Client: My target is an archaeal thioredoxin-like fold domain-containing protein, possibly just one domain of it: MHNAKISSHRLPHVPHRLELFISNCPLCRKTRAMIELGKCAGCSFTIHDLSKNFYAVEELVKKYQIRSVPTLIIDGKIKIEGVPTFTFICDENLYRILEEKYAFNP

My starting nanobody, numbered sequentially rather than by an antibody scheme, is: QVQLVESGGGSAQPGGSLRLSCAVSGSGFSIISMGWFRQAPGKQRELVARINRADDSTNYADSVKGRFTISRDNGWNTVYLQSNSLKPEDSAVYYCNVFAYIYRTGLAKFYWGQGTQVTVSS

Modelled complex:
């Protein structure tokens, strides 16, 4: 559970765009469930399934340089490959940390 | 663990044919799909053809439909691209590409060959 003591400064509200690249695999299902539970109500969440409709997603695979699945793209600038090793929660401090650790240039 | 070896590239005259092969070897994975991409100098890499293991469905770039045929052996150890009625515009480095589920990690990953040059004289 996130230990969020009351802070004198609230982080800016930013709706995030979440895109998860998957196939039919157990780790993909686990990652999808983790994100569904932890995302903010205002975030968009899109699933790109590489095993069902590759042609429809190939341009995004190229754009984001997707090498493996599961892979999560946040706001087009954060790339997390594999199952997240952190608790995914609705917390702007988390997104700040993720940008520092997982930023990429498509 | 996954290893790709392309062969069959080379030079051809316009209207000619080449057959590209990509041998997939190693252990600890299962194939999801296989295909071919190409990249000409100064251009972005483009999908040429792909075949899905689940149902043998295929997809082709519009520029090669009716001229190129993707196929595989029964064991999914080799993917082929039969490239007929070749045009100078088909000149490019052709890359084999495999999407495979890796048992040890539980990830599915893309693997790329080193490329084989196809040159069609103008």
């Amino acid at each position: 559970m996130h230990n969020a003591k009351i802070s004198s400064h609230r982080l800016p509200h930013v709706p995030h765009r979440l895109e998860l690249f998957i196939s039919n695999c157990p780790l993909c299902r686990k990652t999808r469930a983790m994100i569904e539970l932890g995302k903010c109500a205002g975030c968009s969440f899109t699933i790109h399934d590489l095993s069902k409709n590759f042609y429809a997603v190939e341009e995004l695979v190229k754009k984001y340089q997707i090498r493996s699945v599961p892979t999560l793209i946040i706001d087009g600038k954060i790339k997390i490959e594999g199952v997240p090793t952190f608790t995914f929660i609705c917390d702007e401090n988390l997104y700040r940390i993720l940008e520092e650790k997982y930023a990429f240039n498509p | 663990q996954v290893q790709l070896v392309e062969s069959g590239g080379g030079s051809a005259q316009p209207g000619g044919s080449l057959r590209l092969s990509c041998a997939v070897s190693g252990s600890g994975f299962s194939i999801i799909s296989m295909g071919w991409f190409r990249q000409a100098p100064g251009k972005q890499r483009e999908l040429v053809a792909r075949i899905n293991r689940a149902d043998d469905s295929t997809n082709y770039a519009d520029s090669v439909k009716g001229r190129f045929t993707i196929s595989r052996d029964n064991g999914w150890n080799t993917v082929y691209l039969q490239s007929n009625s070749l045009k100078p515009e088909d000149s490019a480095v052709y890359y084999c590409n495999v999407f495979a589920y890796i048992y040890r990690t539980g990830l599915a990953k893309f693997y790329w060959g080193q490329g084989t040059q196809v040159t069609v004289s103008s």

How does it sit?

Consultant: Every structure and outcome here comes from prediction, with no binding measured. The binder's CDR3 lies along a target loop, with backbone hydrogen bonds from Ala108 to the target's Val69 and from Phe110 to its Arg67. Beside that, the binder's Phe37, Leu47 and Arg50 gather around Phe54 on a target helix, and its Arg45 hydrogen-bonds to the backbone of the target's Lys62. This design is our incumbent, the one to beat.

Client: The binder's Ala108 holds the target's Val69 backbone to backbone. Tell me plainly whether Ala108Leu helps or harms binding.

Consultant: It is predicted to harm it badly. No reliable pose emerges. With the backbones so close, there may be no room for leucine.

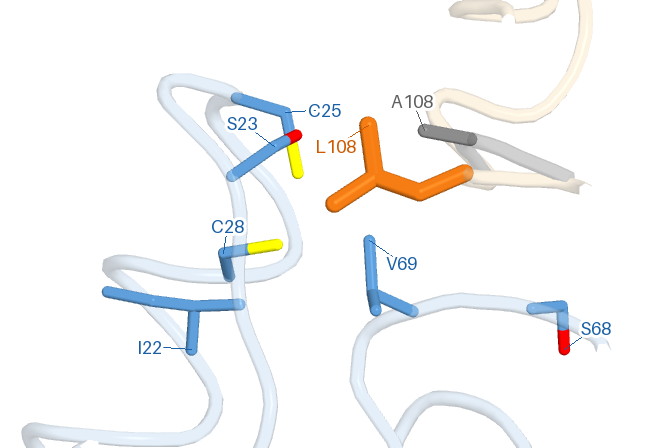
Ala108Leu overlaid on the incumbent's pose near the target's Ser23, Cys25 and Val69, with the old side chain gray, the new one orange and target residues blue. In every panel, a dashed line is a polar contact in that particular model; the text counts only contacts that most of the models share.

Client: Leu107 in CDR3 grazes the target's Leu27, Val69, Pro70 and Gly82. If the incumbent acquires Leu107Pro, which way does binding move?

Consultant: Downward, the model says. Proline brushes the target's Leu27, Ser68 and Val69, while the binder's Arg45 loses its bond to Lys62 and its Lys109 leaves Ser68. The rigid ring may shift the loop.

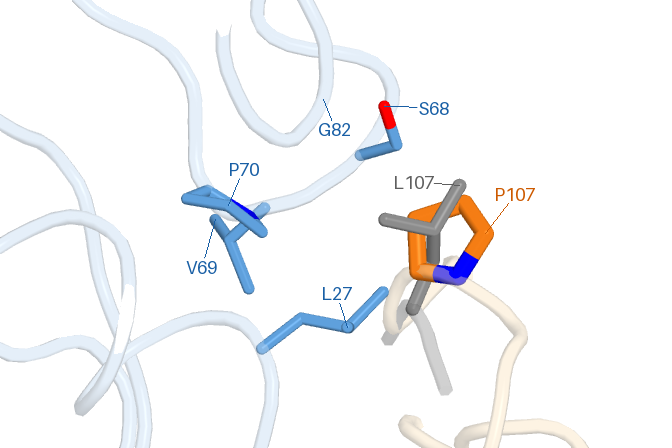
Leu107Pro with the target's Leu27, Ser68, Val69, Pro70 and Gly82.

Client: Tyr101, also in CDR3, rests on the target's Cys25. Tyr101Leu: good idea or bad idea?

Consultant: Bad idea; predicted binding drops sharply. Leucine hardly reaches Cys25, and new contact between the binder's Gln44 and the target's Lys62 doesn't compensate. The aromatic ring probably covers the cysteine better.

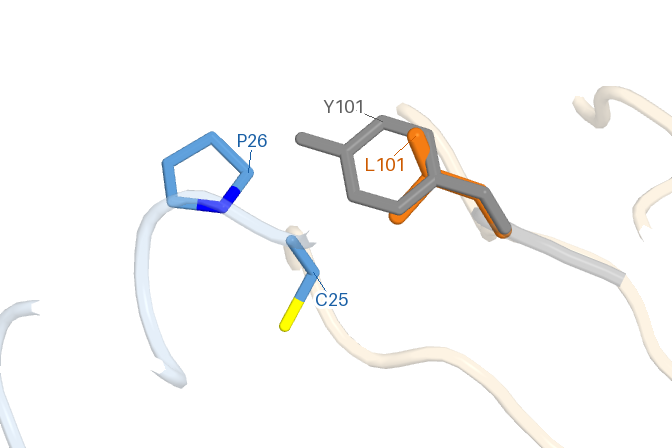
Tyr101Leu with the target's Cys25 and Pro26.

Client: Besides its backbone bond, Phe110 packs against the target's Leu50, Phe54, Val61 and Arg67. True or false: Phe110His strengthens binding.

Consultant: False; expected binding is far weaker, and the model cannot place the binder with confidence. Histidine keeps a ring but is probably too polar for this largely hydrophobic patch.

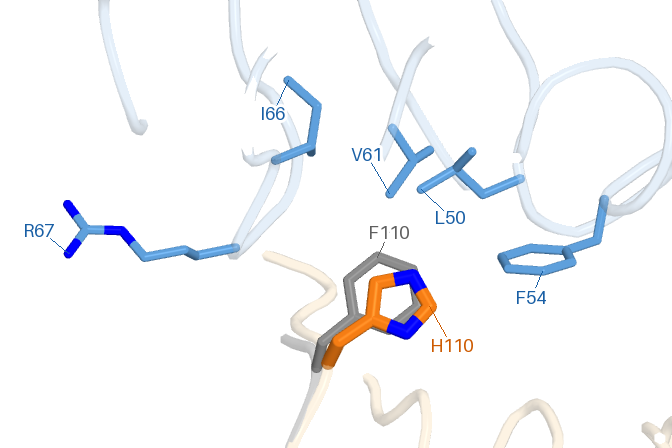
Phe110His overlaid on the incumbent's pose near the target's Leu50, Phe54, Val61 and Arg67.

Client: Does Phe110Glu, replacing that same ring, help or harm?

Consultant: It harms predicted binding severely, leaving no dependable pose. The target's Arg67 is nearby, but burying a carboxylate against Leu50, Phe54 and Val61 likely costs more than any attraction repays.

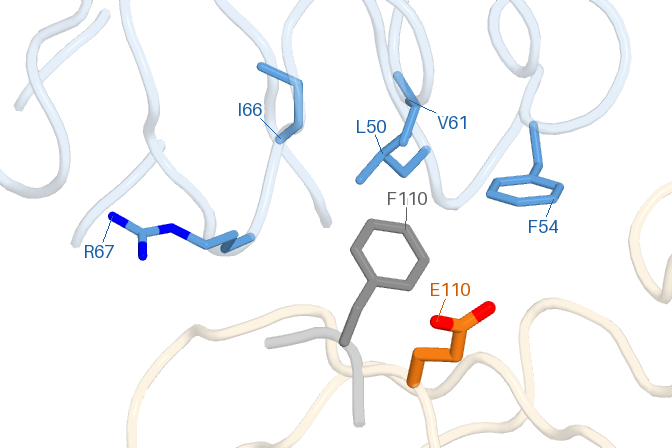
Phe110Glu with the target's Leu50, Phe54, Val61 and Arg67.

Client: Suppose the incumbent takes Leu107Phe/Phe110Arg, changing both the light touch on the target's Leu27 and the packing on its Phe54. Where does binding go?

Consultant: Steeply downward in the prediction, with no settled pose. Another charge on the hydrophobic patch is a plausible cause, though this variant cannot separate the edits.

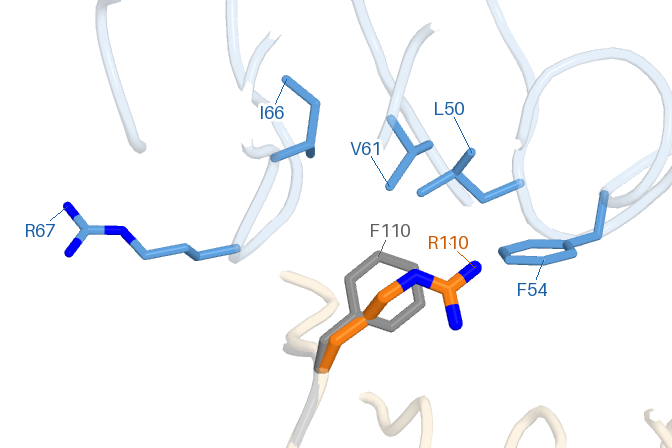
Phe110Arg overlaid on the incumbent's pose near the target's Leu50, Phe54, Val61 and Arg67.

Client: Back to Ala108, bonded to the target's Val69. Is Ala108Ile a good idea or a bad one?

Consultant: A bad one; computed affinity falls a long way, and the binder's placement is uncertain. Like leucine, isoleucine seems too bulky to let the backbones meet.

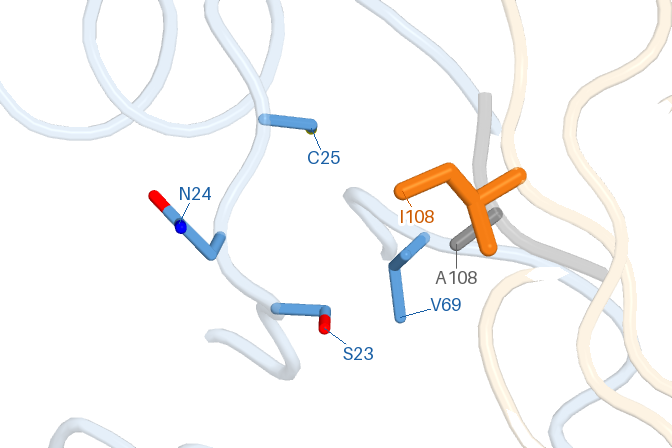
Ala108Ile with the target's Ser23, Asn24, Cys25 and Val69.

Client: Arg50 in CDR2 leans on the target's Phe54, and Leu107 skims its Leu27. True or false: Arg50His/Leu107Phe strengthens binding.

Consultant: False; modelled binding gets weaker. Histidine still meets Phe54, and the new phenylalanine packs on the target's Leu27 and Gly82. Those contacts don't explain the loss, and either edit could be responsible.

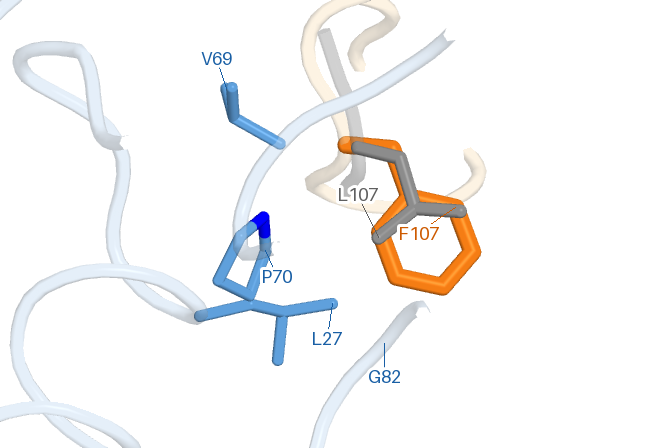
Leu107Phe with the target's Leu27, Val69, Pro70 and Gly82.

Client: Ala108Asp/Phe110Arg changes the residues whose backbones hold the target's Val69 and Arg67. Plainly, help or harm?

Consultant: Heavy predicted harm, and no credible pose. Each edit puts a charge where it would probably be shielded from water, so either might be enough.

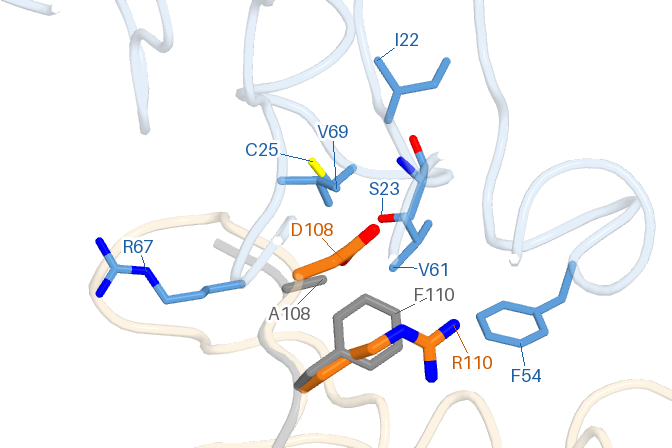
Ala108Asp/Phe110Arg overlaid on the incumbent's pose near the target's Ser23, Phe54, Arg67 and Val69.

Client: Phe99 in CDR3 sits against the target's Ser23, Leu50 and Val69, and Tyr101 against its Cys25. Which way would Phe99Tyr/Tyr101Ile move binding?

Consultant: Far downward, most likely; the model finds no convincing arrangement. Removing the ring at 101 was already costly with leucine, so we can't tell whether the added hydroxyl at 99 matters.

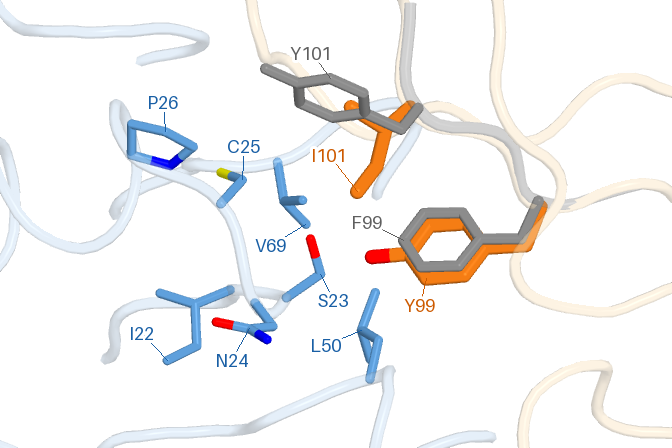
Phe99Tyr/Tyr101Ile overlaid on the incumbent's pose near the target's Ser23, Cys25, Leu50 and Val69.

Client: And Phe99Arg alone, at that spot between the target's Leu50 and Val69: good idea or bad?

Consultant: Bad; predicted binding drops greatly and the pose is unresolved. These nonpolar neighbours presumably offer arginine's charge no partner.

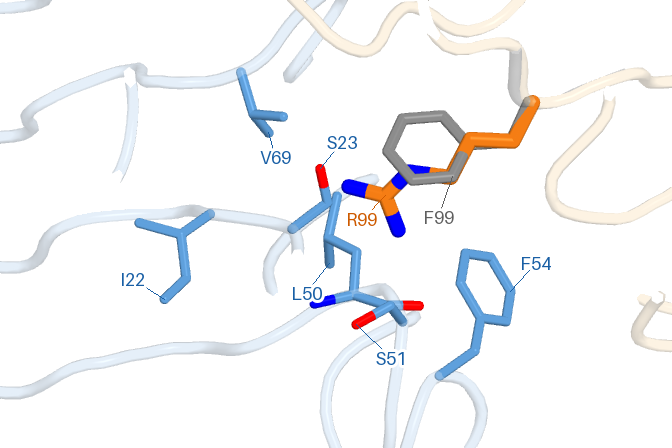
Phe99Arg overlaid on the incumbent's pose near the target's Ser23, Leu50, Phe54 and Val69.

Client: Phe99 touches the target's polar Ser23 as well. True or false: Phe99Asn strengthens binding.

Consultant: False; it is expected to be much weaker, again without a trustworthy pose. A small amide fails too, which suggests this site needs hydrophobic bulk and not merely a neutral residue.

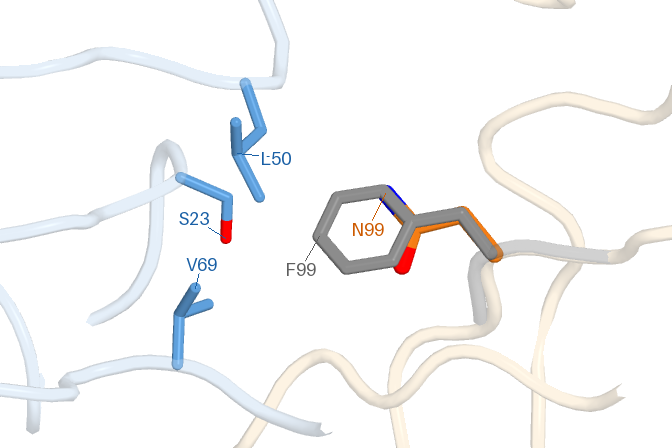
Phe99Asn overlaid on the incumbent's pose near the target's Ser23, Leu50 and Val69.

Client: Ala108 pairs with the target's Val69, and Phe110 covers the patch around its Phe54. Does Ala108Ser/Phe110Leu help or harm?

Consultant: It helps predicted binding, and this variant becomes the incumbent. Both backbone bonds survive. Ser108 adds a hydrogen bond to the target's Ser23, while Leu110 keeps only the packing on Phe54. Serine seems small enough to fit and leucine hydrophobic enough to serve, but neither can take sole credit.

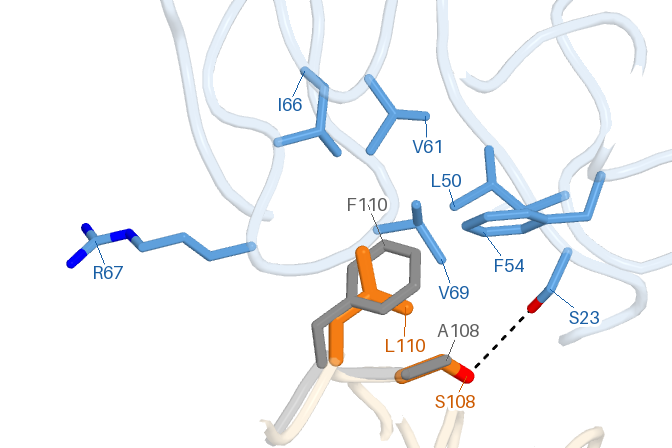
Ala108Ser/Phe110Leu with the target's Ser23, Leu50, Phe54, Arg67 and Val69.

Client: Ser108 now bonds to the target's Ser23 and Val69. If the incumbent acquires Ser108Gly, which way does binding move?

Consultant: Sharply downward, by the prediction. The backbone bond to Val69 remains, but the Ser23 bond goes, and the binder's Asn59 loses contact with the target's Tyr55. That argues for the hydroxyl, although glycine may also loosen the loop.

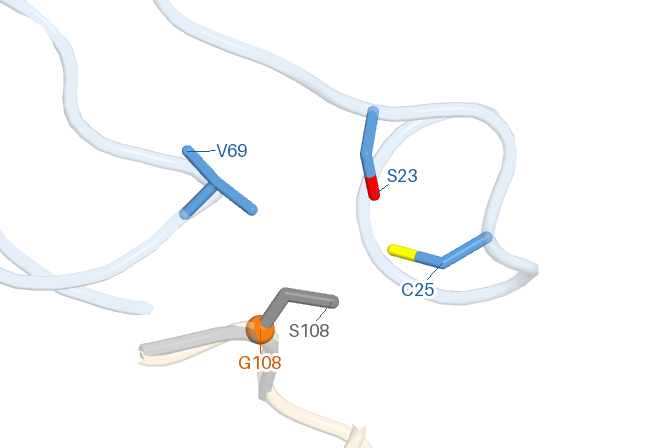
Ser108Gly with the target's Ser23, Cys25 and Val69.

Client: Phe99 lies on the target's Ser23, Leu50 and Val69, and Leu107 just reaches its Leu27. Phe99Val/Leu107Pro: good idea or bad idea?

Consultant: Bad idea; modelled affinity plunges, and no clear pose forms. Valine may be too short to fill the site, but the proline was unfavorable alone, so the blame can't be assigned.

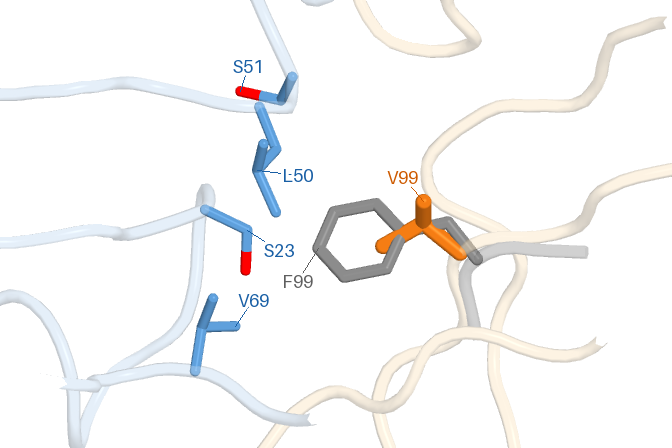
Phe99Val with the target's Ser23, Leu50, Ser51 and Val69.

Client: Gly106 in CDR3 makes only slight contact with the target's Cys25 and Leu27. True or false: Gly106Ile strengthens binding.

Consultant: False; predicted binding is far weaker, with no reliable placement. The loop may need a backbone shape that glycine adopts easily, or may lack room for a side chain there.

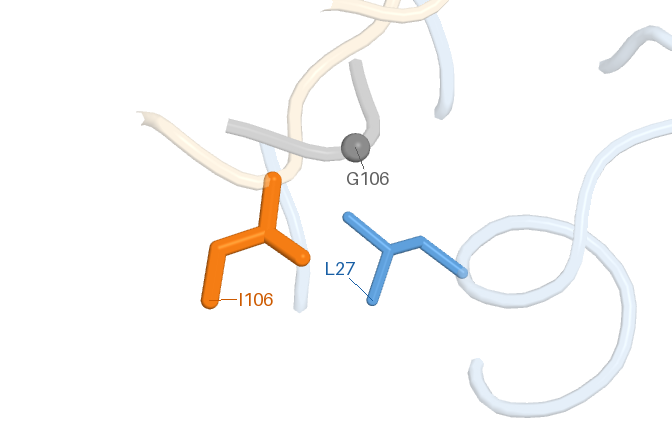
Gly106Ile with the target's Leu27.

Client: Over in CDR1, Ile32 packs against the target's Ser51. Tell me plainly whether Ile32Tyr helps or harms.

Consultant: It helps, in the model, and the new incumbent carries it with Ser108 and Leu110. Tyrosine keeps the Ser51 contact, packs on and hydrogen-bonds to the target's Ser23, and bonds to the backbone of its Asn24. The binder's Phe99 also gains contact with Ser51. A longer side chain with a polar tip seems to reach partners that isoleucine cannot.

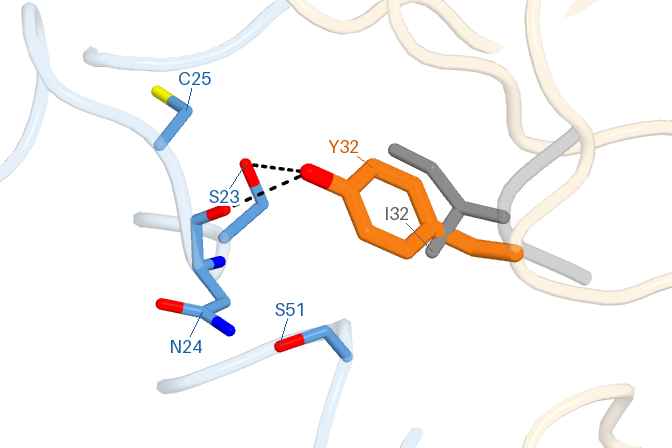
Ile32Tyr with the target's Ser23, Asn24, Cys25 and Ser51.

Client: Leu110 rests on the target's Phe54 and bonds to the Arg67 backbone. Suppose the incumbent acquires Leu110Thr. Up or down?

Consultant: Well down, most likely, with no assured pose. Threonine is shorter and more polar, so it probably covers Phe54 poorly. Only phenylalanine and leucine have held the modelled complex together here.

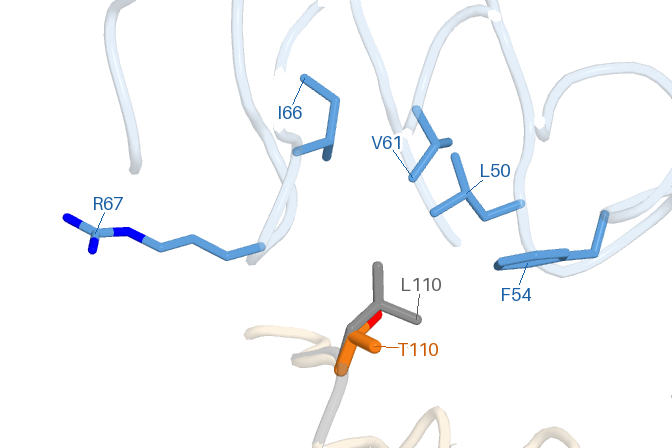
Leu110Thr overlaid on the incumbent's pose near the target's Leu50, Phe54, Val61 and Arg67.

Client: Gly106 still grazes the target's Cys25 and Leu27. Gly106Asp: good idea or bad idea?

Consultant: Bad idea; computed binding drops steeply. Aspartate does pack on Leu27, but a charge is a poor match for leucine. Since isoleucine also fared badly, losing glycine itself may be the problem.

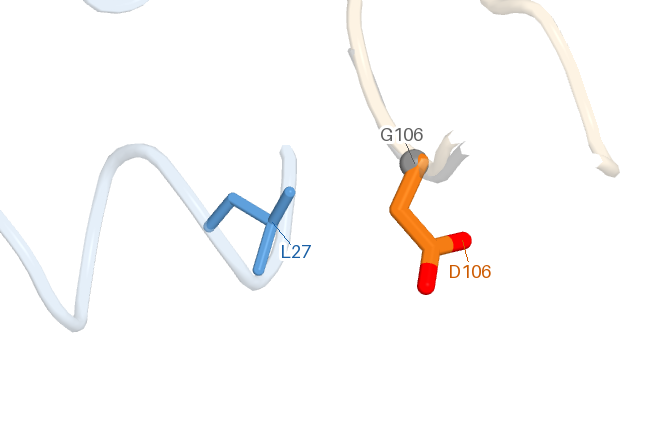
Gly106Asp with the target's Leu27.

Client: Which design is best overall?

Consultant: The one carrying Ile32Tyr/Ala108Ser/Phe110Leu. It is predicted to bind better than the start, with moderate confidence in its interface. Its sequence is: QVQLVESGGGSAQPGGSLRLSCAVSGSGFSIYSMGWFRQAPGKQRELVARINRADDSTNYADSVKGRFTISRDNGWNTVYLQSNSLKPEDSAVYYCNVFAYIYRTGLSKLYWGQGTQVTVSS

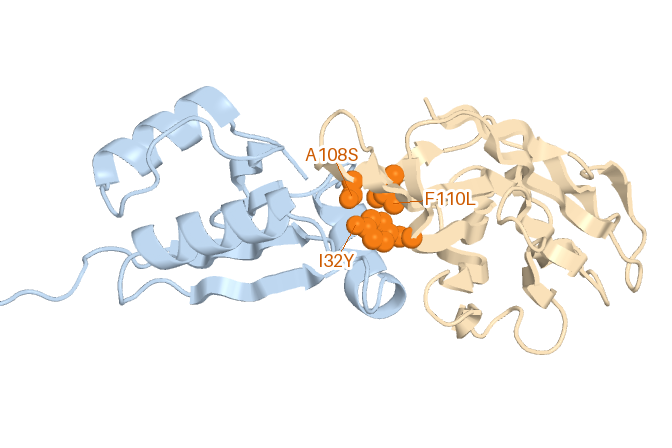
The whole final complex, target pale blue and binder pale orange, with side chains that differ from the start as orange spheres.

Client: So what does this target want from a binder?

Consultant: The predictions favor a CDR3 that pairs backbones with the target's Arg67 and Val69. At binder position 108 they favor a small side chain, with serine able to bond to the target's Ser23. At 110 they favor a sizeable hydrophobic one, leucine or phenylalanine, against the target's Phe54. The binder's Phe99 suits the surface formed by Leu50 and Val69, its Tyr101 covers Cys25, and its Tyr32 offers a hydroxyl to the Ser23 and Asn24 loop.

The binder's Phe37, Leu47, Arg50 and Asn59 also cover the target helix around Phe54, Tyr55 and Glu58, though none was varied alone. The predictions argue against bulk or glycine at 108, polar or charged side chains at 99 and 110, proline at 107, and giving up Tyr101 or Gly106, even though that glycine hardly meets the target.